# Exploring a nanobody interface with a DUF6504 protein

The target is a DUF6504 domain-containing protein from Propionibacteriales.

Target sequence: MRRYDEPIEVRSERLDTPSGDDVGPAQFVWRRRLWKVLEVENRWFETADWWTRPGDDLLAEAEVWRVVAMAGRSSLPGVYDLAHTTTATGEPDWRLRAVLD

Starting nanobody (VHH), numbered sequentially along the chain: QVQLQESGGGLVQPGGSLRLSCAASGFTFGDYLMSWVRQAPGEGREWVSAINWGRGRTYYADSVKGRFTIARDNVKNTLYLLMDSLKSDDTAVYYCARVDVSKNPEYGNAIWGQGTQVTVSS

A model of the two together, with the target as the first chain:
Amino acid sequence: MRRYDEPIEVRSERLDTPSGDDVGPAQFVWRRRLWKVLEVENRWFETADWWTRPGDDLLAEAEVWRVVAMAGRSSLPGVYDLAHTTTATGEPDWRLRAVLD
Amino acid sequence: QVQLQESGGGLVQPGGSLRLSCAASGFTFGDYLMSWVRQAPGEGREWVSAINWGRGRTYYADSVKGRFTIARDNVKNTLYLLMDSLKSDDTAVYYCARVDVSKNPEYGNAIWGQGTQVTVSS
């Protein structure tokens, strides 16, 4: 596993997930390439530990999506963790957090 | 050192079958998504199929769905591609590949085997 914390732009669509149909990341832009999600492998929620982010009292809960994705036929599919949180102003914030090996 | 070595290619008539193998060493094979990629003469590389770790979900390019089956044996550290109903368009060098997670996920940034030639000809 390689860990990242890079901002991404996400297009959401209705997806088939292990827990049923839900709205989730269908495409994302990372390192100036468009990535298409082939499958949602898993989804869970994480809460930030208060000792690692003192003073940040807003909703410190991230929705993490583990997806299989690929950037067109010129790339290989890979497994990625995409984290979704909301900024202090209520805007969505998506980050690529891991590339799984 | 990470190594991938393909085998099982050969000459086959249209409609025939082949099984390709990829022996993996130098890494924990069962922890990785593995892919097959092919390159036809004078063309770029084309992703063919992939298999994930864990539950072993499989993914296929539209051009091979229903004809090819990817499989893995994590005890023998071996990746397989079972090819049925072969067509002349399937003629290519077939490579197994693993993403290099420290680099951009372009083909040039993957770890590749040396390839095995598949030729489909009457």

All structures and binding effects described here are computed rather than measured.

## 1. Ser35 to Leu

As far as predicted binding goes, changing the binder's Ser35 to Leu is highly detrimental. In the starting design, which serves as the first reference, this CDR1 serine just grazes target Leu76 and Pro77. With leucine, the binder can no longer be placed reliably on the target, which suggests too little room for a larger side chain. Ser35 stays.

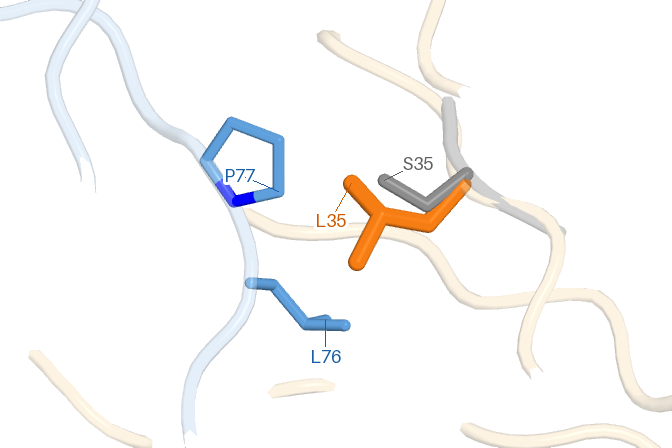
Ser35 to Leu near target Leu76 and Pro77, with the variant laid onto the reference pose, the old side chain gray, the new one orange and target residues blue. These views use one predicted model apiece and draw its polar contacts as dashes; the text counts only contacts that most of the models share.

## 2. Leu33 to Ser

Leu33 to Ser is evaluated for its effect on binding, and the computed call is strongly unfavorable. This CDR1 leucine rests against target Pro77, whose ring offers a nonpolar surface. Serine is short and polar, so it probably leaves that surface uncovered. The variant has no dependable binding pose, and the reference is unchanged.

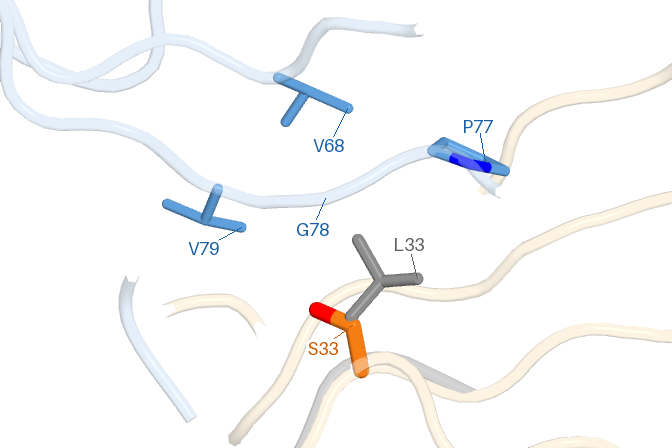
Leu33 to Ser, laid onto the reference pose, with target Val68, Pro77, Gly78 and Val79.

## 3. Ser102 to Thr

If you change Ser102 to Thr in this binder, predicted binding stays about where it was. Either residue at this CDR3 position only brushes target Arg2. Threonine keeps the hydroxyl and adds a methyl group that apparently finds little to do, so the reference retains serine.

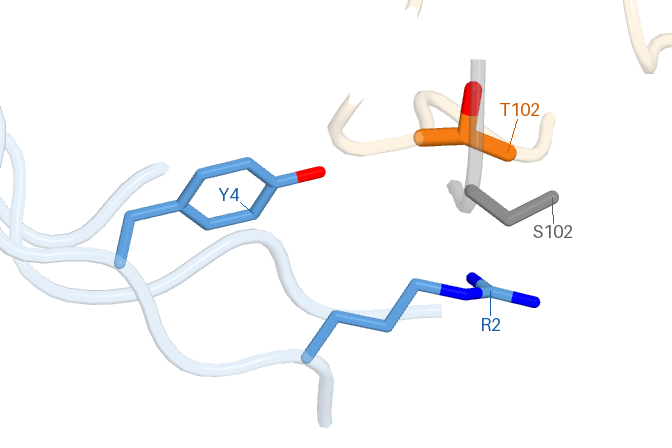
Ser102 to Thr beside target Arg2 and Tyr4.

## 4. Ala110 to Leu

With Ala110 to Leu, the modelled complex seems more loosely bound. The CDR3 alanine makes glancing contact with target Leu76. A longer nonpolar side chain could in principle extend that contact, but this variant's placement is uncertain, perhaps because leucine crowds the target loop or disturbs CDR3. The edit is dropped.

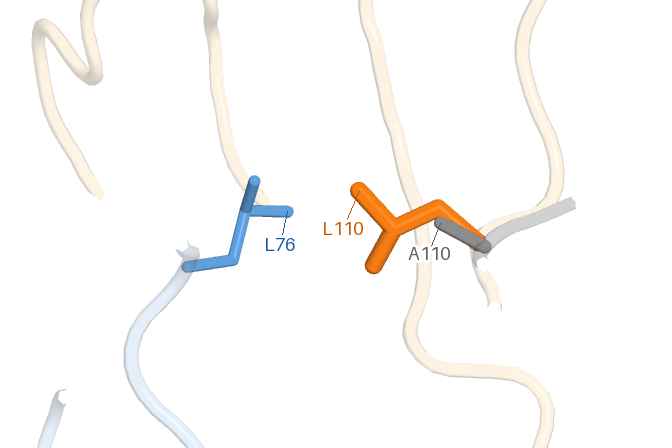
Ala110 to Leu next to target Leu76.

## 5. Leu33 to Ala and Tyr107 to Asn

For binding the target, Leu33 to Ala together with Tyr107 to Asn is predicted to be very detrimental. Alanine trims away the CDR1 side chain that covers target Pro77, while Tyr107, in CDR3, has no consistent target contact to lose. No reliable pose emerges. The result resembles variant 2 and makes position 33 the likelier cause, though an effect of Asn107 on loop shape cannot be excluded. Neither edit is kept.

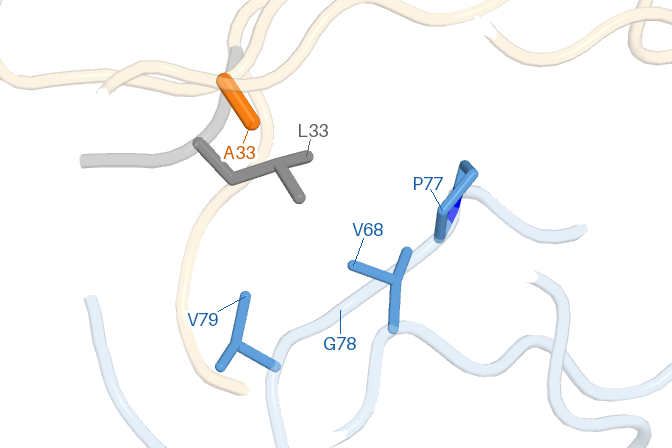
Leu33 to Ala with target Val68, Pro77, Gly78 and Val79.

## 6. Arg57 to Lys

When Arg57 to Lys is assessed for binding, the prediction is favorable. In CDR2, arginine lies against target Glu39 and forms a salt bridge with it. Lysine preserves the packing and the positive charge but gives up the bridge. Elsewhere, binder Arg98 gains a salt bridge to target Asp101.

The slimmer lysine may let the binder settle a little differently, exchanging one ion pair for a more useful one. It pays to inspect the whole interface after even a conservative edit. This variant becomes the reference.

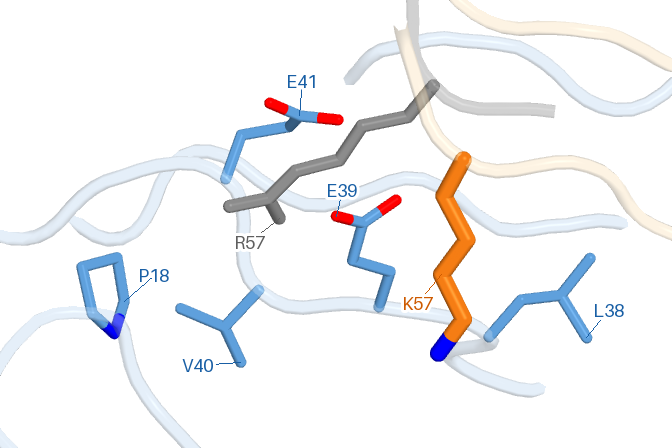
Arg57 to Lys near target Leu38, Glu39, Val40 and Glu41.

## 7. Ala50 to Val

Change Ala50 to Val, and expected binding goes down sharply. This CDR2 alanine sits directly against target Pro77. Valine adds two methyl groups close to the backbone, where they cannot easily swing aside, and the variant finds no trustworthy pose. Alanine probably fills the available space already, and it remains in the reference.

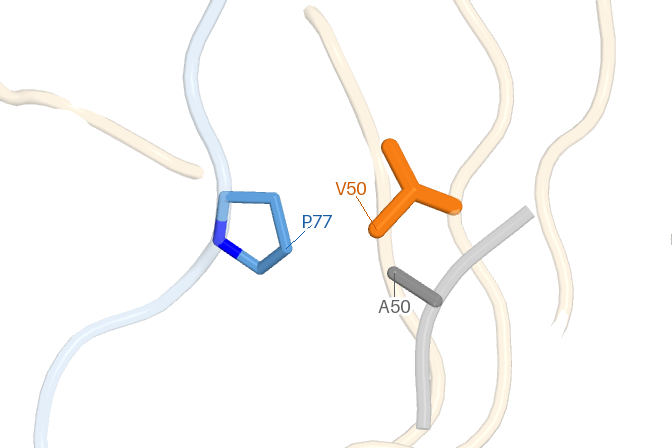
Ala50 to Val beside target Pro77.

## 8. Asp100 to Leu and Ser102 to Asp

In terms of computed binding, the CDR3 pair Asp100 to Leu and Ser102 to Asp is strongly detrimental. Locally, the chemistry looks attractive. Leucine removes a negative charge near target Asp101, though it only skims that residue and target Arg2. The new aspartate packs against target Arg2, forms a salt bridge with it, and makes a backbone hydrogen bond to target Tyr4.

Binder Lys103, Pro105 and Tyr107 gain contacts too. However, binder Trp47 loses its backbone hydrogen bond with target Arg73, and target Asp101 loses both its bridge to binder Arg98 and its packing with binder Val101. These losses may outweigh the gains, but neither edit can be singled out. Both are discarded.

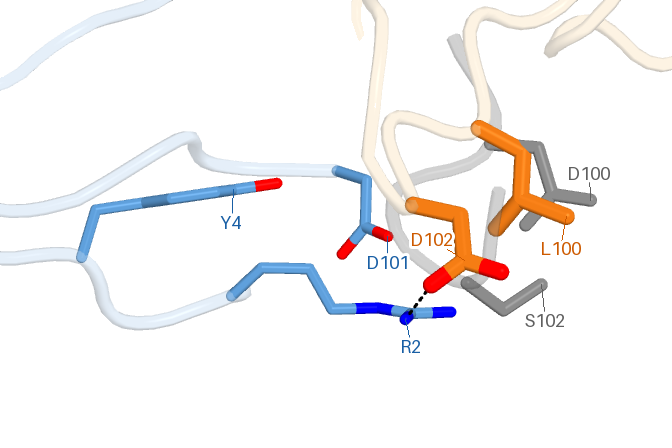
Asp100 to Leu and Ser102 to Asp with target Arg2, Tyr4 and Asp101.

## 9. Pro105 to Val

Pro105 to Val is evaluated next, and the predicted effect on binding is neutral. In the reference, this CDR3 proline leans on target Val99. Valine, similarly compact and nonpolar, holds that contact and also reaches target Trp30. The added contact brings no clear advantage, so proline stays.

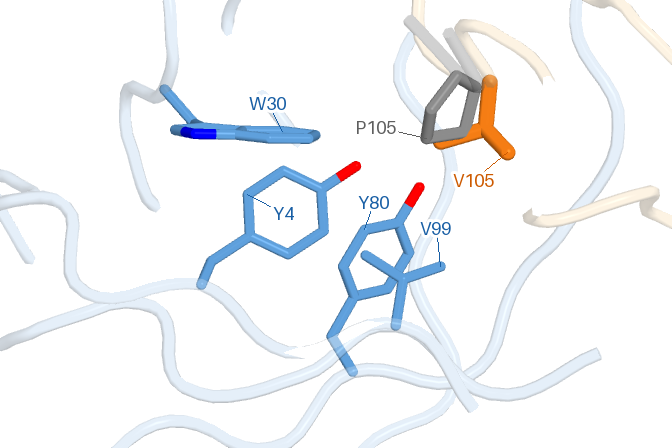
Pro105 to Val among target Tyr4, Trp30, Tyr80 and Val99.

## 10. Tyr32 to Phe and Val101 to Tyr

With Tyr32 to Phe and Val101 to Tyr, the predicted complex looks less tightly bound. In CDR1, phenylalanine lacks the hydroxyl but still lies against target Asp101. In CDR3, valine packs with target Arg2, Val99 and Asp101. Tyrosine retains the last two, makes a backbone hydrogen bond to Arg2, and both touches target Leu100 and hydrogen-bonds to its backbone.

Meanwhile, binder Pro105 loses its packing with target Val99. The larger ring may displace CDR3, or the missing hydroxyl at position 32 may matter. The reference stands.

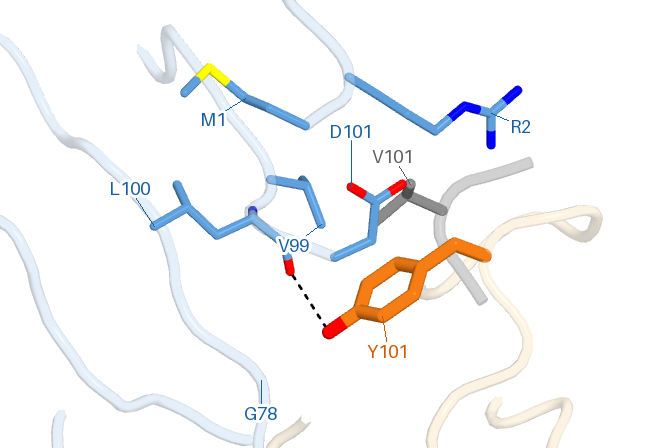
Val101 to Tyr near target Arg2, Val99, Leu100 and Asp101.

## 11. Tyr32 to Glu

Where binding is concerned, Tyr32 to Glu is expected to be detrimental. Both side chains reach from CDR1 to target Asp101, but glutamate replaces a neutral ring with a negative charge beside an acidic residue. Repulsion is the likely cost, and tyrosine is retained.

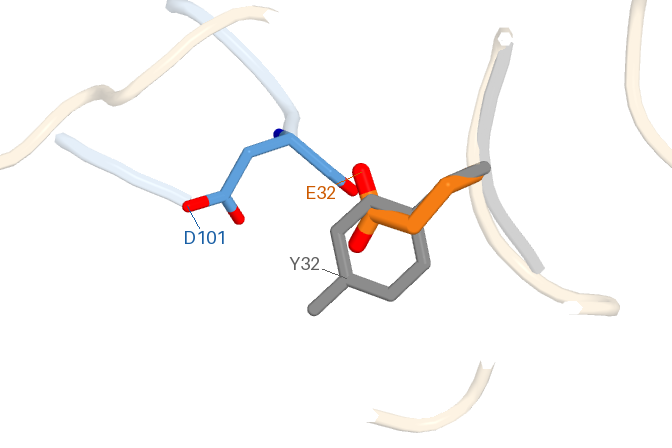
Tyr32 to Glu beside target Asp101.

## 12. Ser102 to His and Lys103 to Tyr

Ser102 to His and Lys103 to Tyr are assessed together, and the call on predicted binding is unfavorable. Both CDR3 positions touch target Arg2 only lightly before and after, and the tyrosine also grazes target Tyr4.

Farther along the loop, binder Pro105 shifts from target Val99 to Trp35, and binder Glu106 loses its packing and salt bridge with target Arg31. The two rings may therefore do their harm indirectly, by rearranging CDR3. Neither is carried forward.

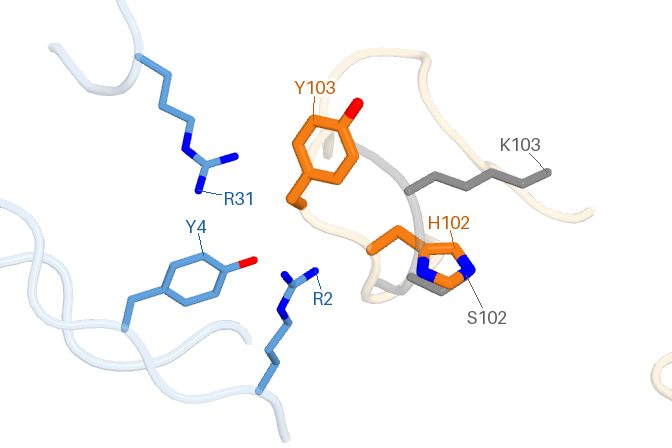
Ser102 to His and Lys103 to Tyr with target Arg2, Tyr4 and Arg31, the reference binder laid onto the variant's pose.

## 13. Leu33 to Ala and Asn52 to Leu

If you combine Leu33 to Ala with Asn52 to Leu, computed binding falls steeply. In the reference, binder Leu33 covers target Val68 and Pro77, and Asn52 in CDR2 hydrogen-bonds to target Glu41. Alanine has much less reach, and a leucine side chain cannot make that bond. As with the other variants that shorten Leu33, no convincing pose is found, so the separate cost of editing Asn52 is unknown. Both edits are set aside.

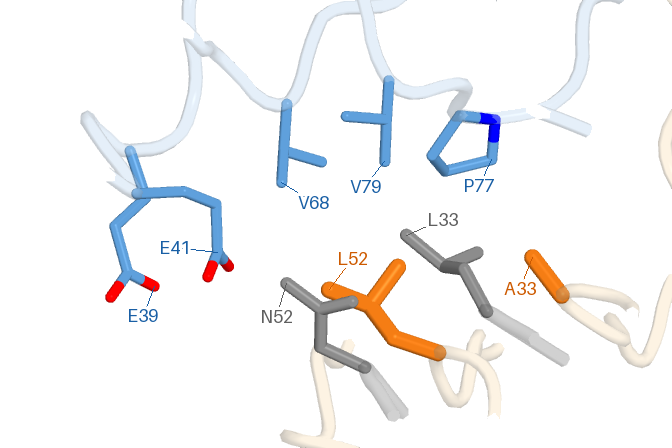
Leu33 to Ala and Asn52 to Leu with target Glu39, Glu41, Val68, Pro77 and Val79.

## 14. Lys57 to Asp and Val101 to His

With Lys57 to Asp and Val101 to His, the complex is modelled as more loosely bound. Aspartate still touches target Glu39 but now confronts it with a like charge. Histidine makes a backbone hydrogen bond to target Arg2 and stays against Asp101, yet lacks valine's packing with target Arg2 and Val99.

Binder Trp53 gains contact with target Asp101, while binder Arg98 loses its salt bridge there. Repulsion and poorer packing could both contribute, and the reference is unchanged.

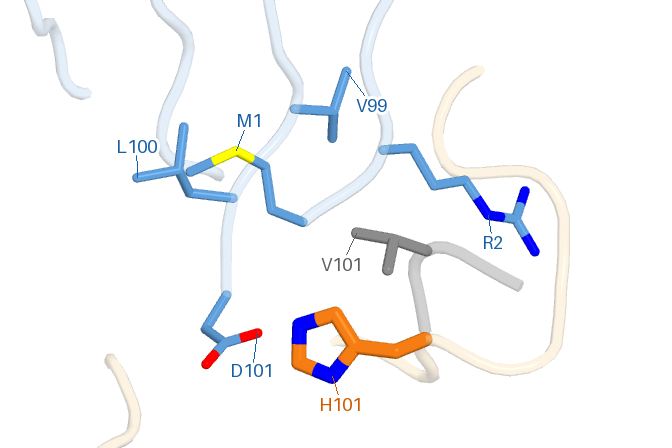
Val101 to His with target Met1, Arg2, Val99, Leu100 and Asp101.

## 15. Tyr59 to Ala

As far as modelled binding goes, Tyr59 to Ala is severely detrimental. This CDR2 tyrosine does two jobs: it lies across target Leu38, Glu39 and Val68, and it hydrogen-bonds to Glu39. Alanine has neither the ring nor the hydroxyl, and the variant cannot be positioned with confidence. Tyr59 appears to be an anchor, and it stays.

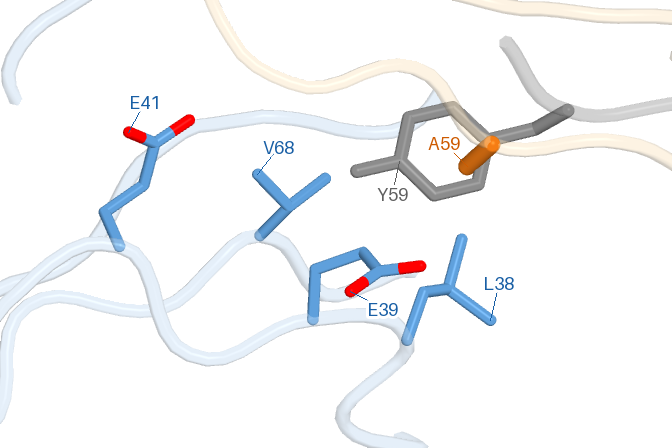
Tyr59 to Ala with target Leu38, Glu39, Glu41 and Val68.

## 16. Lys57 to Ile and Val101 to Phe

For Lys57 to Ile paired with Val101 to Phe, the computed verdict on binding is very unfavorable. Isoleucine remains against target Glu39 but offers no complementary charge. Phenylalanine contacts target Val99, Leu100 and Asp101, giving up valine's contact with target Arg2.

The bridge from binder Arg98 to target Asp101 disappears again. That fits the idea that Lys57 supports it, although position 101 changes both here and in variant 14, so the causes cannot be separated. Neither edit is adopted.

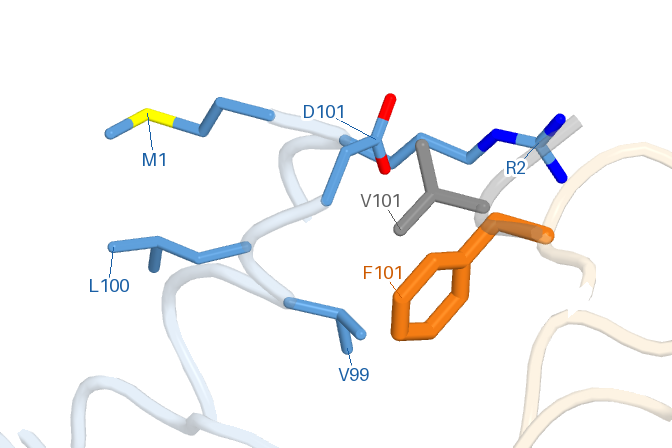
Val101 to Phe with target Met1, Arg2, Val99, Leu100 and Asp101.

## 17. Phe29 to Val and Trp53 to Arg

If you make Phe29 to Val and Trp53 to Arg together, predicted binding goes up substantially. In CDR2, tryptophan rests on target Glu41, Val79 and Leu100. Arginine maintains the Val79 contact and forms a salt bridge with Glu41, although it also comes near the positive charge of target Arg66.

The new ion pair plausibly outweighs that repulsion and the lost packing. Position 29 in CDR1 has no persistent target contact with either side chain, but it could influence loop shape, so the gain belongs to the pair. This variant becomes the reference.

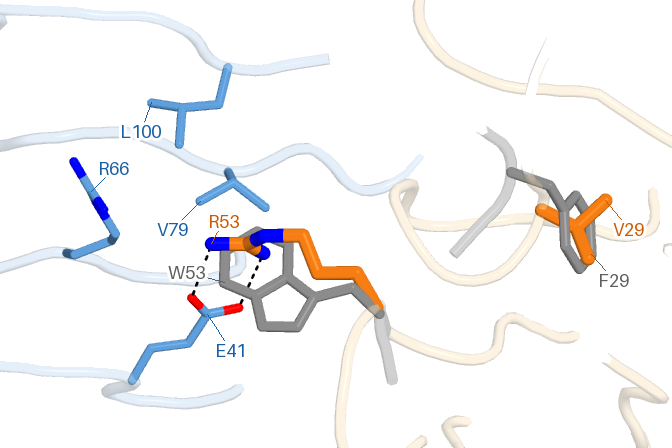
Trp53 to Arg and Phe29 to Val, shown with target Glu41, Arg66, Val79 and Leu100.

## 18. Tyr59 to Arg

With Tyr59 to Arg, the computed complex seems more loosely bound. Arginine packs along target Leu38 and Glu39 and replaces the hydrogen bond to Glu39 with a salt bridge, while binder Leu33 picks up target Gly78. Tyrosine's contact with target Val68 is lost. Taken with the alanine variant, this suggests that the ring's fit matters more here than an extra charge pair. The reference keeps Tyr59.

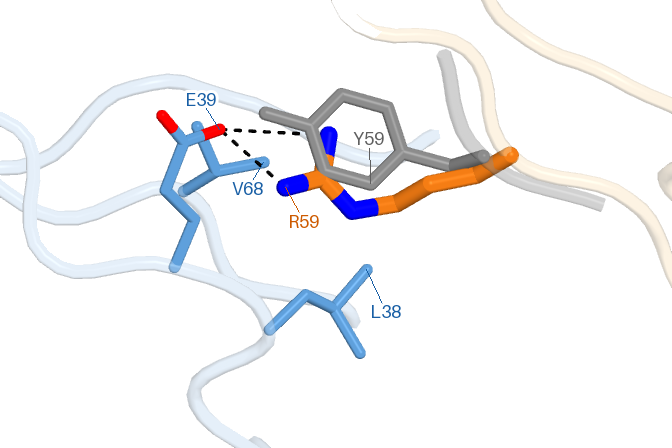
Tyr59 to Arg with target Leu38, Glu39 and Val68.

## The resulting design

The best design overall is variant 17, which carries Phe29 to Val, Trp53 to Arg and Arg57 to Lys. It is predicted to bind far better than the starting nanobody, and its interface is modelled with confidence.

Final sequence: QVQLQESGGGLVQPGGSLRLSCAASGFTVGDYLMSWVRQAPGEGREWVSAINRGRGKTYYADSVKGRFTIARDNVKNTLYLLMDSLKSDDTAVYYCARVDVSKNPEYGNAIWGQGTQVTVSS

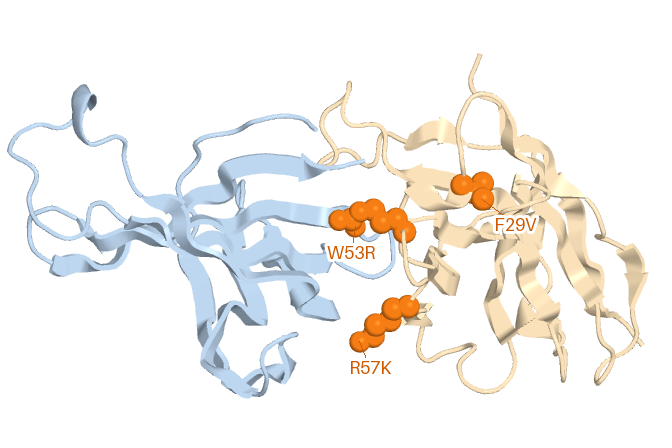
The whole final complex, with the target pale blue, the binder pale orange and the side chains that differ from the start as orange spheres.

## What this target wants from a binder

Around target Leu76 and Pro77, the predictions favor a close nonpolar fit. Binder Leu33 and Trp47 cover the proline, and binder Ala97 and Val99 meet the leucine. Keep Leu33 at full size and binder positions 35, 50 and 110 small.

Along the acidic strand bearing target Glu39 and Glu41, they favor hydrogen-bond donors and selectively placed positive charges: binder Asn52, Lys57 and Arg53, the last evaluated only alongside Val29. Binder position 59 does best with tyrosine, which joins a hydrogen bond to packing against target Val68.

At the target's chain ends, the favored binder offers neutral Tyr32 and positive Arg98 to target Asp101, with compact Val101 against target Arg2, Val99, Leu100 and Asp101. Every variant with a ring at binder position 101 fares worse, though each carries a second edit. Binder Asn104 and Glu106 supply polar partners for target Arg31, while binder position 102 tolerates threonine and 105 tolerates valine.

The predictions discourage adding acidic residues opposite target Glu39 or Asp101, crowding the loop around target Pro77, and gaining new CDR3 contacts at the expense of existing salt bridges and packing.